# Side-chain swaps in a nanobody against a CopG family regulator

The target is a CopG family transcriptional regulator from Chloroflexota, or possibly one domain of it: MIHRNDITAKIYERLSGQINDATLAAWAFDHFYAIEQAEEEVEANAQELVADALDELMFADEKPFALDDADLRRLIARLQQP

The starting binder is a nanobody (VHH) of 119 residues: QVKLQESGGGLVQPGESLTLSCAVSVRVEGAIYLGWYRQAPGKQREMVASILSFGLKIYLDSVKGRFTVSRDNTKNTVKLQMNSLKPEDTAIYYCNAFQKGRPGSTEYWGQGTQVTVSS

Co-folded model of the target and the binder:
């Protein structure tokens, strides 16, 4: 099961320099496929937030959808809404 | 092989609307985005609007609130509703599909349709 906190934790790894943009996008791509193959469930009542975040992240390693640090921090804030 | 075919371009007055349509020859599955680029004379091609794999829509800032991208998966079509058109929207509009794979990615382009907004 993927939770919003799994996504925010991975974004923090990118922001701290532990991983690069390509690694973050590949991580999001793997979760997209696991969900599409019905091999992974999404956190209850967070399906749209998680889906939108994975969409943004898995294409963010190249133009035109590249995300800078400010974009990534805004995404974290969106995922942490109560 | 995926083929993209645009329709709906034309000549309009400022403030008018157009709807562009793109027929996608086969269903494209997986991690994909579909959308629209444009290129004005002497300018670089720029992304206008895209729909991502879970349905997230992304727009060029200058068209937000005026343009709407939509996708009909049962008809394999993508549409761009263009409202409040301005002379600076004059360009060739291209349908685009991008499929992210492991390994590699594949990009598909239509031939383009002209949109002209008279000044």
């Amino acid at each position: 099961m993927i939770h919003r906190n799994d996504i925010t934790a991975k974004i923090y790894e990118r922001l701290s320099g532990q991983i690069n943009d390509a690694t973050l996008a590949a991580w999001a791509f793997d979760h997209f496929y696991a969900i599409e193959q019905a091999e992974e469930e999404v956190e209850a009542n967070a399906q749209e937030l998680v889906a939108d975040a994975l969409d943004e992240l898995m294409f963010a390693d190249e133009k035109p959808f590249a995300l800078d640090d400010a974009d990534l921090r805004r995404l974290i804030a969106r995922l942490q809404q109560p | 092989q995926v083929k993209l075919q645009e329709s709906g371009g034309g000549l309009v007055q400022p403030g008018e609307s157009l709807t562009l349509s793109c027929a996608v020859s086969v269903r494209v599955e997986g991690a994909i985005y579909l959308g629209w680029y444009r290129q004005a004379p002497g300018k670089q091609r720029e992304m206008v609007a895209s729909i991502l794999s879970f349905g997230l829509k992304i727009y060029l800032d200058s068209v937000k609130g005026r343009f709407t991208v939509s996708r009909d998966n049962t008809k394999n079509t993508v549409k761009l509703q263009m409202n409040s058109l301005k002379p600076e929207d004059t360009a060739i509009y291209y349908c685009n599909a991008f499929q992210k794979g492991r390994p590699g990615s594949t990009e598909y382009w239509g031939q383009g349709t002209q949109v002209t907004v008279s000044s």

All structures and binding effects described here are computed, not measured. Residues are numbered sequentially along each chain, without an antibody numbering scheme.

The site on the target combines helical residues, including the aromatic Phe29, Phe32 and Phe59 and the acidic Asp30, Asp52, Asp55 and Glu56, with a loop carrying Asp61, Pro64 and Phe65. The nanobody meets it with all three CDR loops and framework Met47. Each variant is compared with the parent, meaning the best design so far.

## I58A

In the nanobody's CDR2, Ile58 rests against target Phe65. With alanine there, the variant is predicted to bind about as well, and the parent stays. Ala58 touches target Pro64 and Phe65, while neighbouring binder residues gain some contacts and lose others. The larger side chain seems dispensable.

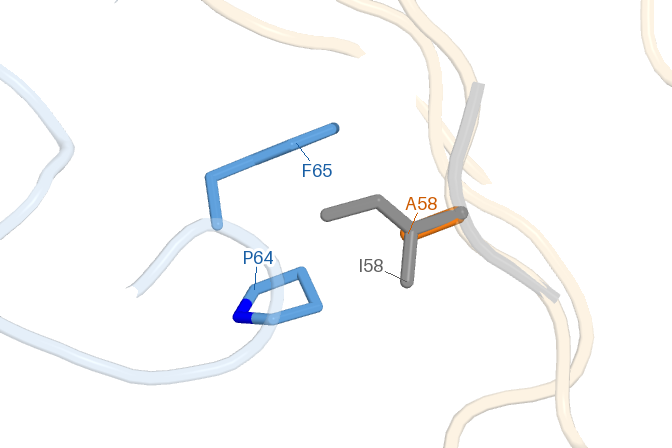
I58A near target Pro64 and Phe65, with the old binder laid onto the new pose, the old side chain gray, the new one orange and target residues blue. Each close-up shows one of several predicted models, with close polar atoms joined by dashes; the discussion ignores those that don't recur across predictions.

## S53Q

Ser53 in CDR2 touches target Phe32 and makes a backbone hydrogen bond to Asp55. Glutamine is predicted to bind worse and is dropped. It keeps both interactions and reaches target Met58, while binder Phe54 loses target Ile35. Placing a polar amide among hydrophobic groups may cost more than the added contact returns.

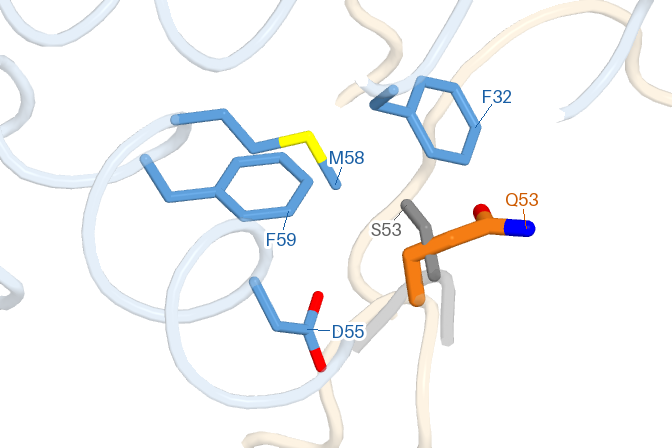
S53Q with target Phe32, Asp55, Met58 and Phe59.

## F54S

Phe54 in CDR2 lies against target Phe32, Ile35, Ala51, Leu54 and Asp55, with a backbone hydrogen bond to Asp55. The serine variant is predicted to bind better and becomes the parent.

Ser54 gives up the hydrophobic contacts, touches target Asp52 and Asp55, and adds a side-chain hydrogen bond to Asp55 alongside the backbone one. A hydroxyl probably suits this acidic spot better than a ring. The surroundings also adjust: binder Tyr33 gains target Pro64 and Leu56 gains Phe65, while binder Met47 loses Pro64 and Gly55 loses its bond to Asp55.

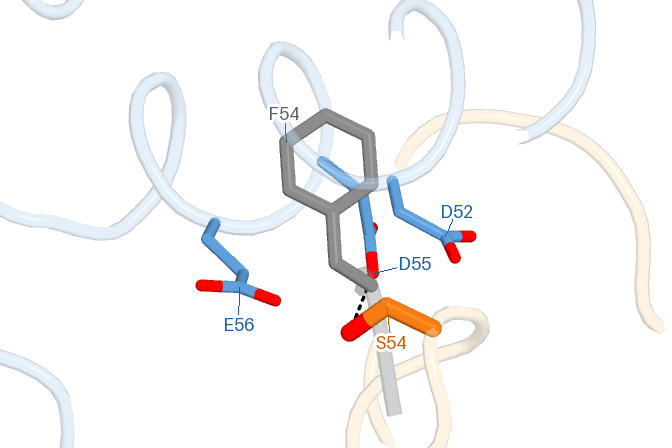
F54S with target Asp52, Asp55 and Glu56, the old binder laid onto the new pose.

## I32L

Ile32 in CDR1 only grazes target Phe59. Leucine leaves predicted binding essentially unchanged and is not kept. It is just as peripheral, so the different branching probably has little to act on.

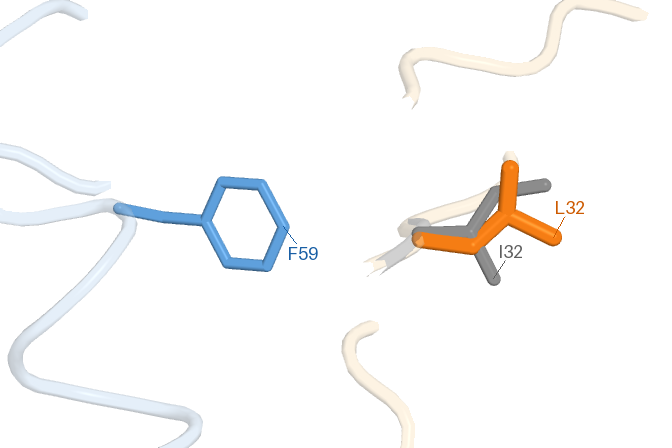
I32L beside target Phe59.

## S50A

Ser50 in CDR2 sits against target Phe65. The alanine variant is predicted to bind about the same, so serine stays. Ala50 keeps the contact, suggesting that the hydroxyl contributes little.

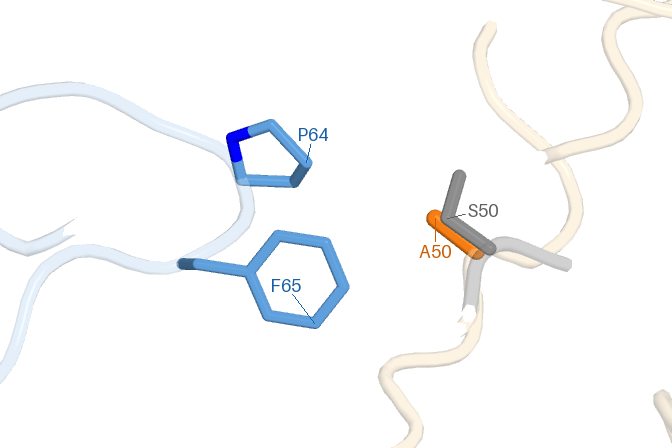
S50A with target Pro64 and Phe65.

## S50M

This swap puts a longer, hydrophobic side chain where Ser50 meets target Phe65. The variant is predicted to bind worse and is set aside. Met50 still touches Phe65 but finds no new partner. Methionine often pairs well with aromatic rings, so the likely problem is lack of room.

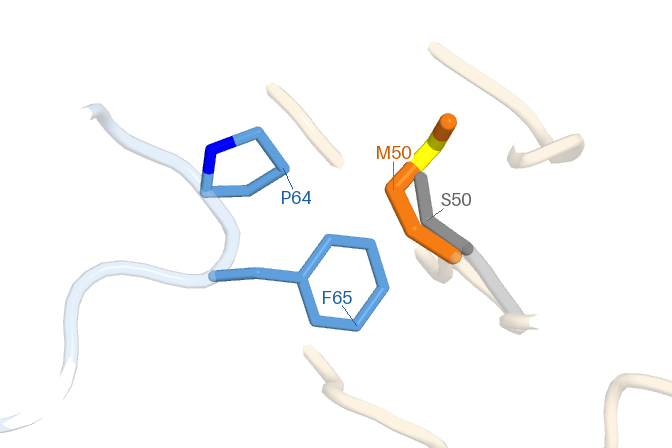
S50M with target Pro64 and Phe65.

## Y33I

Tyr33 in the nanobody's CDR1 spans target Phe59, Pro64 and Phe65. With isoleucine, the design is predicted to bind worse, and tyrosine stays. Ile33 keeps the phenylalanines but misses Pro64. Binder Leu52 loses both phenylalanines and Leu56 loses Phe65, although Met47 regains Pro64. The tyrosine ring may help organize its neighbours' packing.

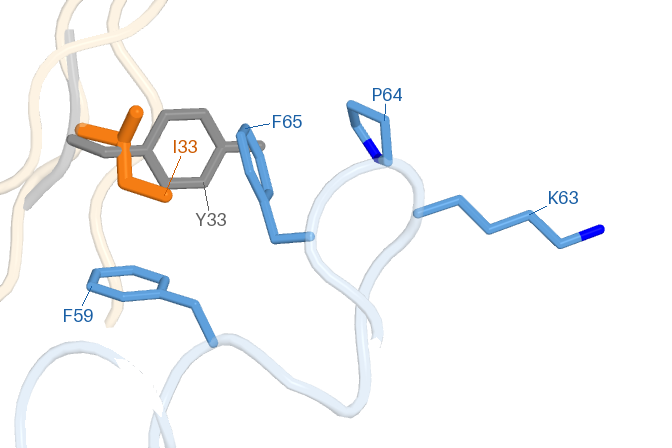
Y33I with target Phe59, Lys63, Pro64 and Phe65.

## Y33R

Arginine now replaces binder Tyr33 against target Phe59, Pro64 and Phe65. This variant is also predicted to bind worse and is dropped. Arg33 touches both phenylalanines, forms a salt bridge with target Asp55 and hydrogen-bonds to its backbone. Yet the Pro64 contact goes, and binder Leu52 and Leu56 lose the same aromatic contacts as with isoleucine. The charge pair apparently cannot repay the lost packing.

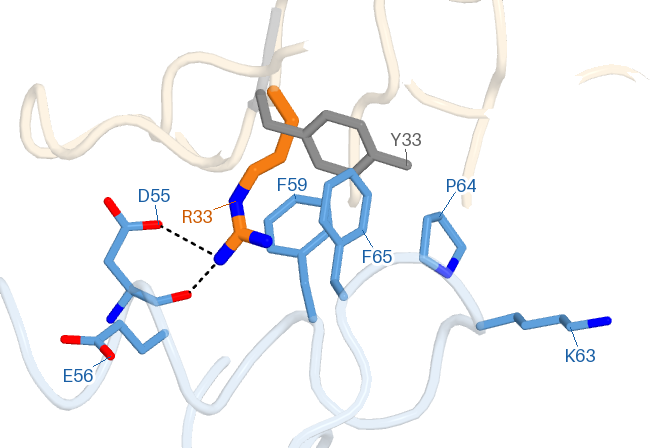
Y33R with target Asp55, Glu56, Phe59, Lys63, Pro64 and Phe65.

## S50R

Binder Ser50, next to target Phe65, becomes arginine. The variant is predicted to bind far worse and is discarded. It yields no reliable model of the complex, so its contacts are unknown. Crowding would fit the alanine and methionine results, and burying a charge could add to the cost.

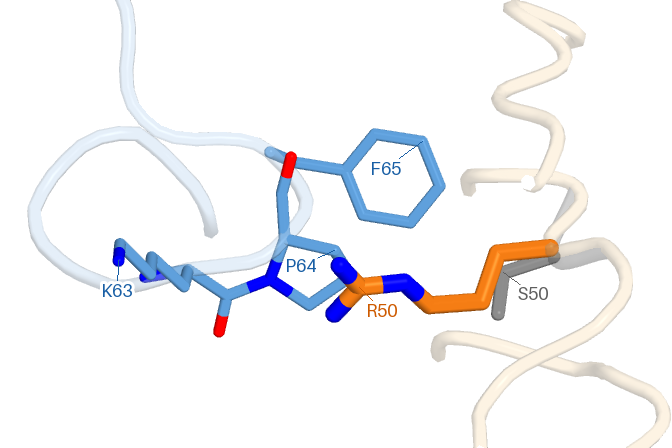
S50R laid onto the parent's pose, with target Lys63, Pro64 and Phe65.

## K100Y

Lys100 in CDR3 lies along target Phe29, Met58 and Phe59, hydrogen-bonds to the Met58 backbone and forms a salt bridge with Asp61. Tyrosine is predicted to bind far worse, so lysine remains. The variant cannot be placed on the target with confidence. Lysine probably fits because it offers both a slim hydrocarbon stem for the rings and a positive tip for the acid.

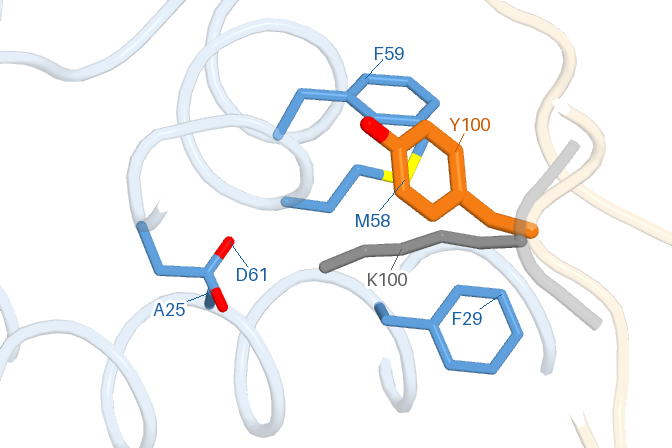
K100Y laid onto the parent's pose, with target Ala25, Phe29, Met58, Phe59 and Asp61.

## I58F

In the current parent, binder Ile58 touches target Pro64 and Phe65. The phenylalanine variant is predicted to bind far worse and is not kept. Phe58 retains only Phe65. Binder Tyr33 loses Pro64 and Leu56 loses Phe65, though Met47 picks up Pro64. The ring seems too bulky to sit beside the target loop without disturbing its neighbours.

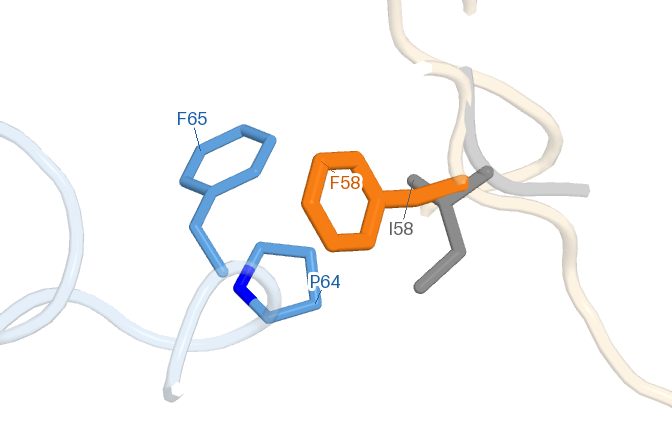
I58F with target Pro64 and Phe65.

## L52Q

Leu52 in CDR2 touches target Asp55, Glu56, Phe59 and Phe65. With glutamine, the nanobody is predicted to bind worse, and leucine stays. Gln52 keeps the phenylalanines but loses the acidic residues. Its amide gains no hydrogen bond to the target and is probably a poorer partner for the rings.

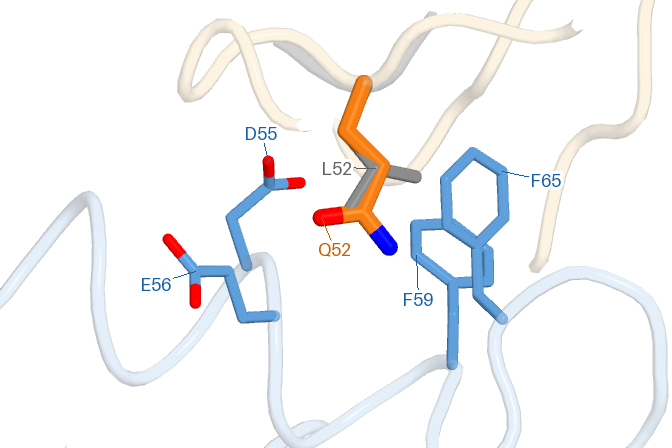
L52Q with target Asp55, Glu56, Phe59 and Phe65.

## R102V

Arg102 in CDR3 touches the target's Phe29 and Tyr33 and forms a salt bridge with its Asp30. Valine makes no clear difference to predicted binding, and the parent stands. Val102 keeps the aromatic contacts without the salt bridge, which suggests that this charge pair adds little, perhaps because water competes for it.

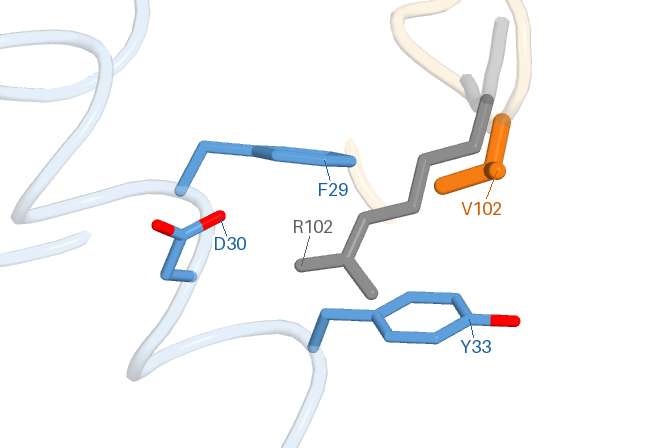
R102V with target Phe29, Asp30 and Tyr33.

## I58A with Ser54 present

Binder Ile58, against target Pro64 and Phe65, is again shortened to alanine, now in a parent carrying F54S. The variant is predicted to bind better and becomes the new parent.

Ala58 keeps both contacts, and binder Met47 regains Pro64. That recovery cannot be the whole explanation, since it also occurs with Phe58. A small residue may let the target loop settle more comfortably in the pose adopted with Ser54. The same swap was neutral with Phe54, so a neutral result can be worth revisiting after nearby changes.

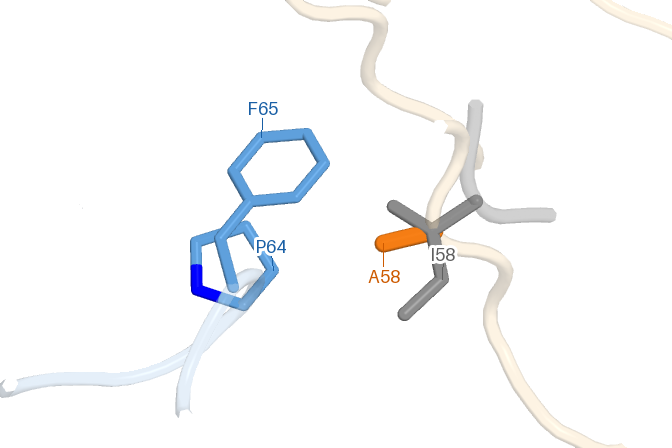
I58A in the Ser54 parent, with target Pro64 and Phe65.

## S54M

Binder Ser54 touches target Asp52 and Asp55, bonding to Asp55 through both backbone and side chain. Methionine is predicted to bind far worse and is dropped. Met54 keeps the packing and the backbone bond but cannot make the side-chain bond. Together with the phenylalanine comparison, this points to a preference for a small hydrogen-bond donor beside these acids.

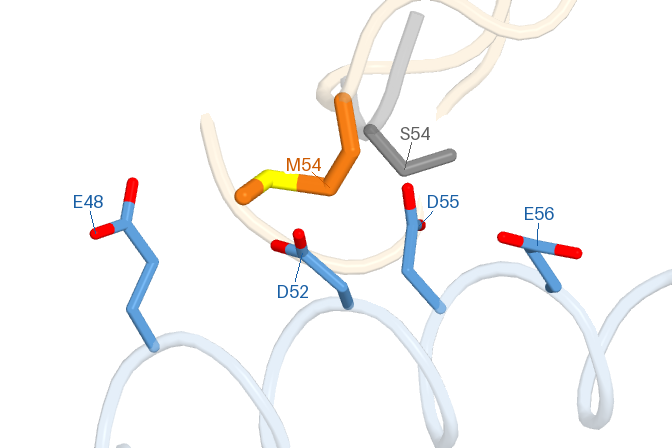
S54M with target Glu48, Asp52, Asp55 and Glu56.

## L56I

Leu56 in CDR2 rests on target Glu56 and Phe65. The isoleucine variant is predicted to bind comparably and is not adopted. Ile56 has the same partners, so either branched shape appears to serve.

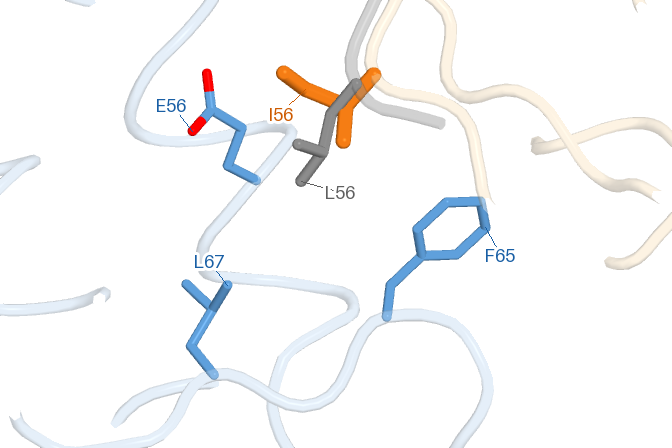
L56I with target Glu56, Phe65 and Leu67.

## L52Y

Tyrosine replaces binder Leu52 amid target Asp55, Glu56, Phe59 and Phe65. The design is predicted to bind far worse, and leucine stays. No trustworthy pose emerges. With glutamine also unfavorable, the position probably needs both hydrophobic character and moderate size.

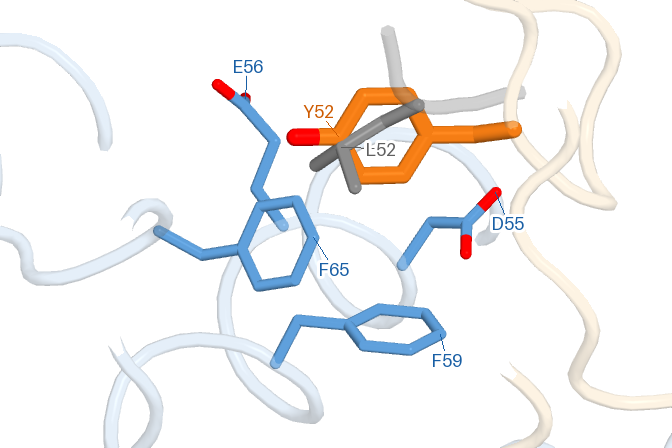
L52Y with target Asp55, Glu56, Phe59 and Phe65.

## G101L

Gly101 in CDR3 makes only glancing contact with target Phe29. The leucine variant is predicted to bind better and takes over as parent. Leu101 also just brushes Phe29, so the contacts do not explain the gain. Replacing a flexible glycine might steady the loop that carries binder Lys100.

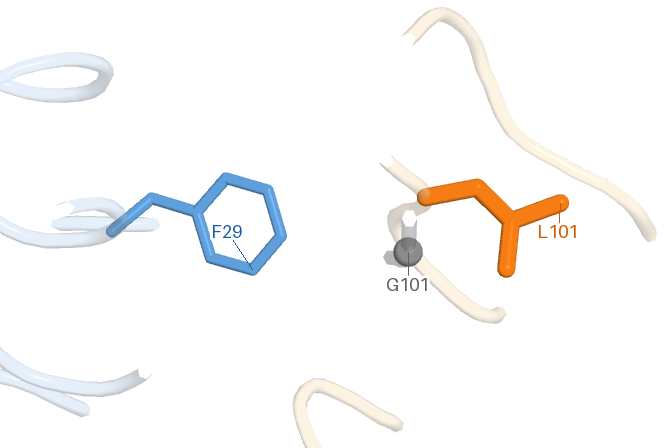
G101L beside target Phe29.

## Y33M

Binder Tyr33, across target Phe59, Pro64 and Phe65, becomes methionine. The variant is predicted to bind far worse and is not kept. Met33 holds the phenylalanines but misses Pro64, as isoleucine and arginine did. New contacts from binder Ser50 to Pro64, and from Phe98 and Lys100 to target Glu62, apparently do not compensate. A broad ring seems best suited to spanning this patch.

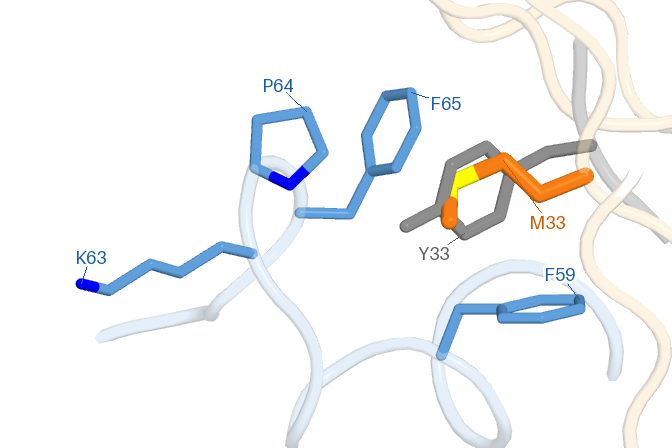
Y33M with target Phe59, Lys63, Pro64 and Phe65.

## F54S, I58A and G101L together

The best design carries these three swaps. Its interface is modelled with confidence, and it is predicted to bind far better than the starting nanobody.

Its sequence is: QVKLQESGGGLVQPGESLTLSCAVSVRVEGAIYLGWYRQAPGKQREMVASILSSGLKAYLDSVKGRFTVSRDNTKNTVKLQMNSLKPEDTAIYYCNAFQKLRPGSTEYWGQGTQVTVSS

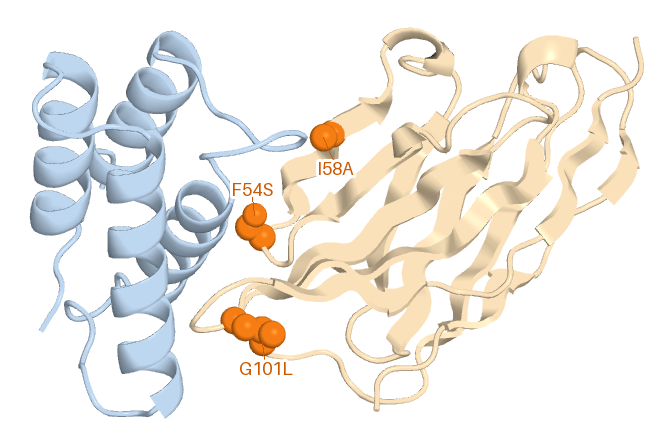
The whole final complex, with the target pale blue, the binder pale orange and side chains that differ from the start as orange spheres.

## What this target wants

The predictions favor close packing on target Phe59, Pro64 and Phe65, with tyrosine at binder position 33 and leucine at 52. Around them, they favor serine or alanine at 50, leucine or isoleucine at 56 and, once Ser54 is present, alanine at 58.

The favored polar anchors are binder Ser54, hydrogen-bonded to target Asp55, and binder Lys100, which runs past target Phe29 and Phe59 to pair with Asp61. Serine is preferred to glutamine at binder position 53, and leucine to glycine at 101. Binder positions 32 and 102 tolerate the swaps tried.

The predictions argue against bulk at binder positions 50 and 58, glutamine or tyrosine at 52, large hydrophobic residues at 54, and giving up the ring at 33 or the lysine at 100. On this surface, added contacts or a new salt bridge appear to matter less than side chains whose size and polarity fit their surroundings.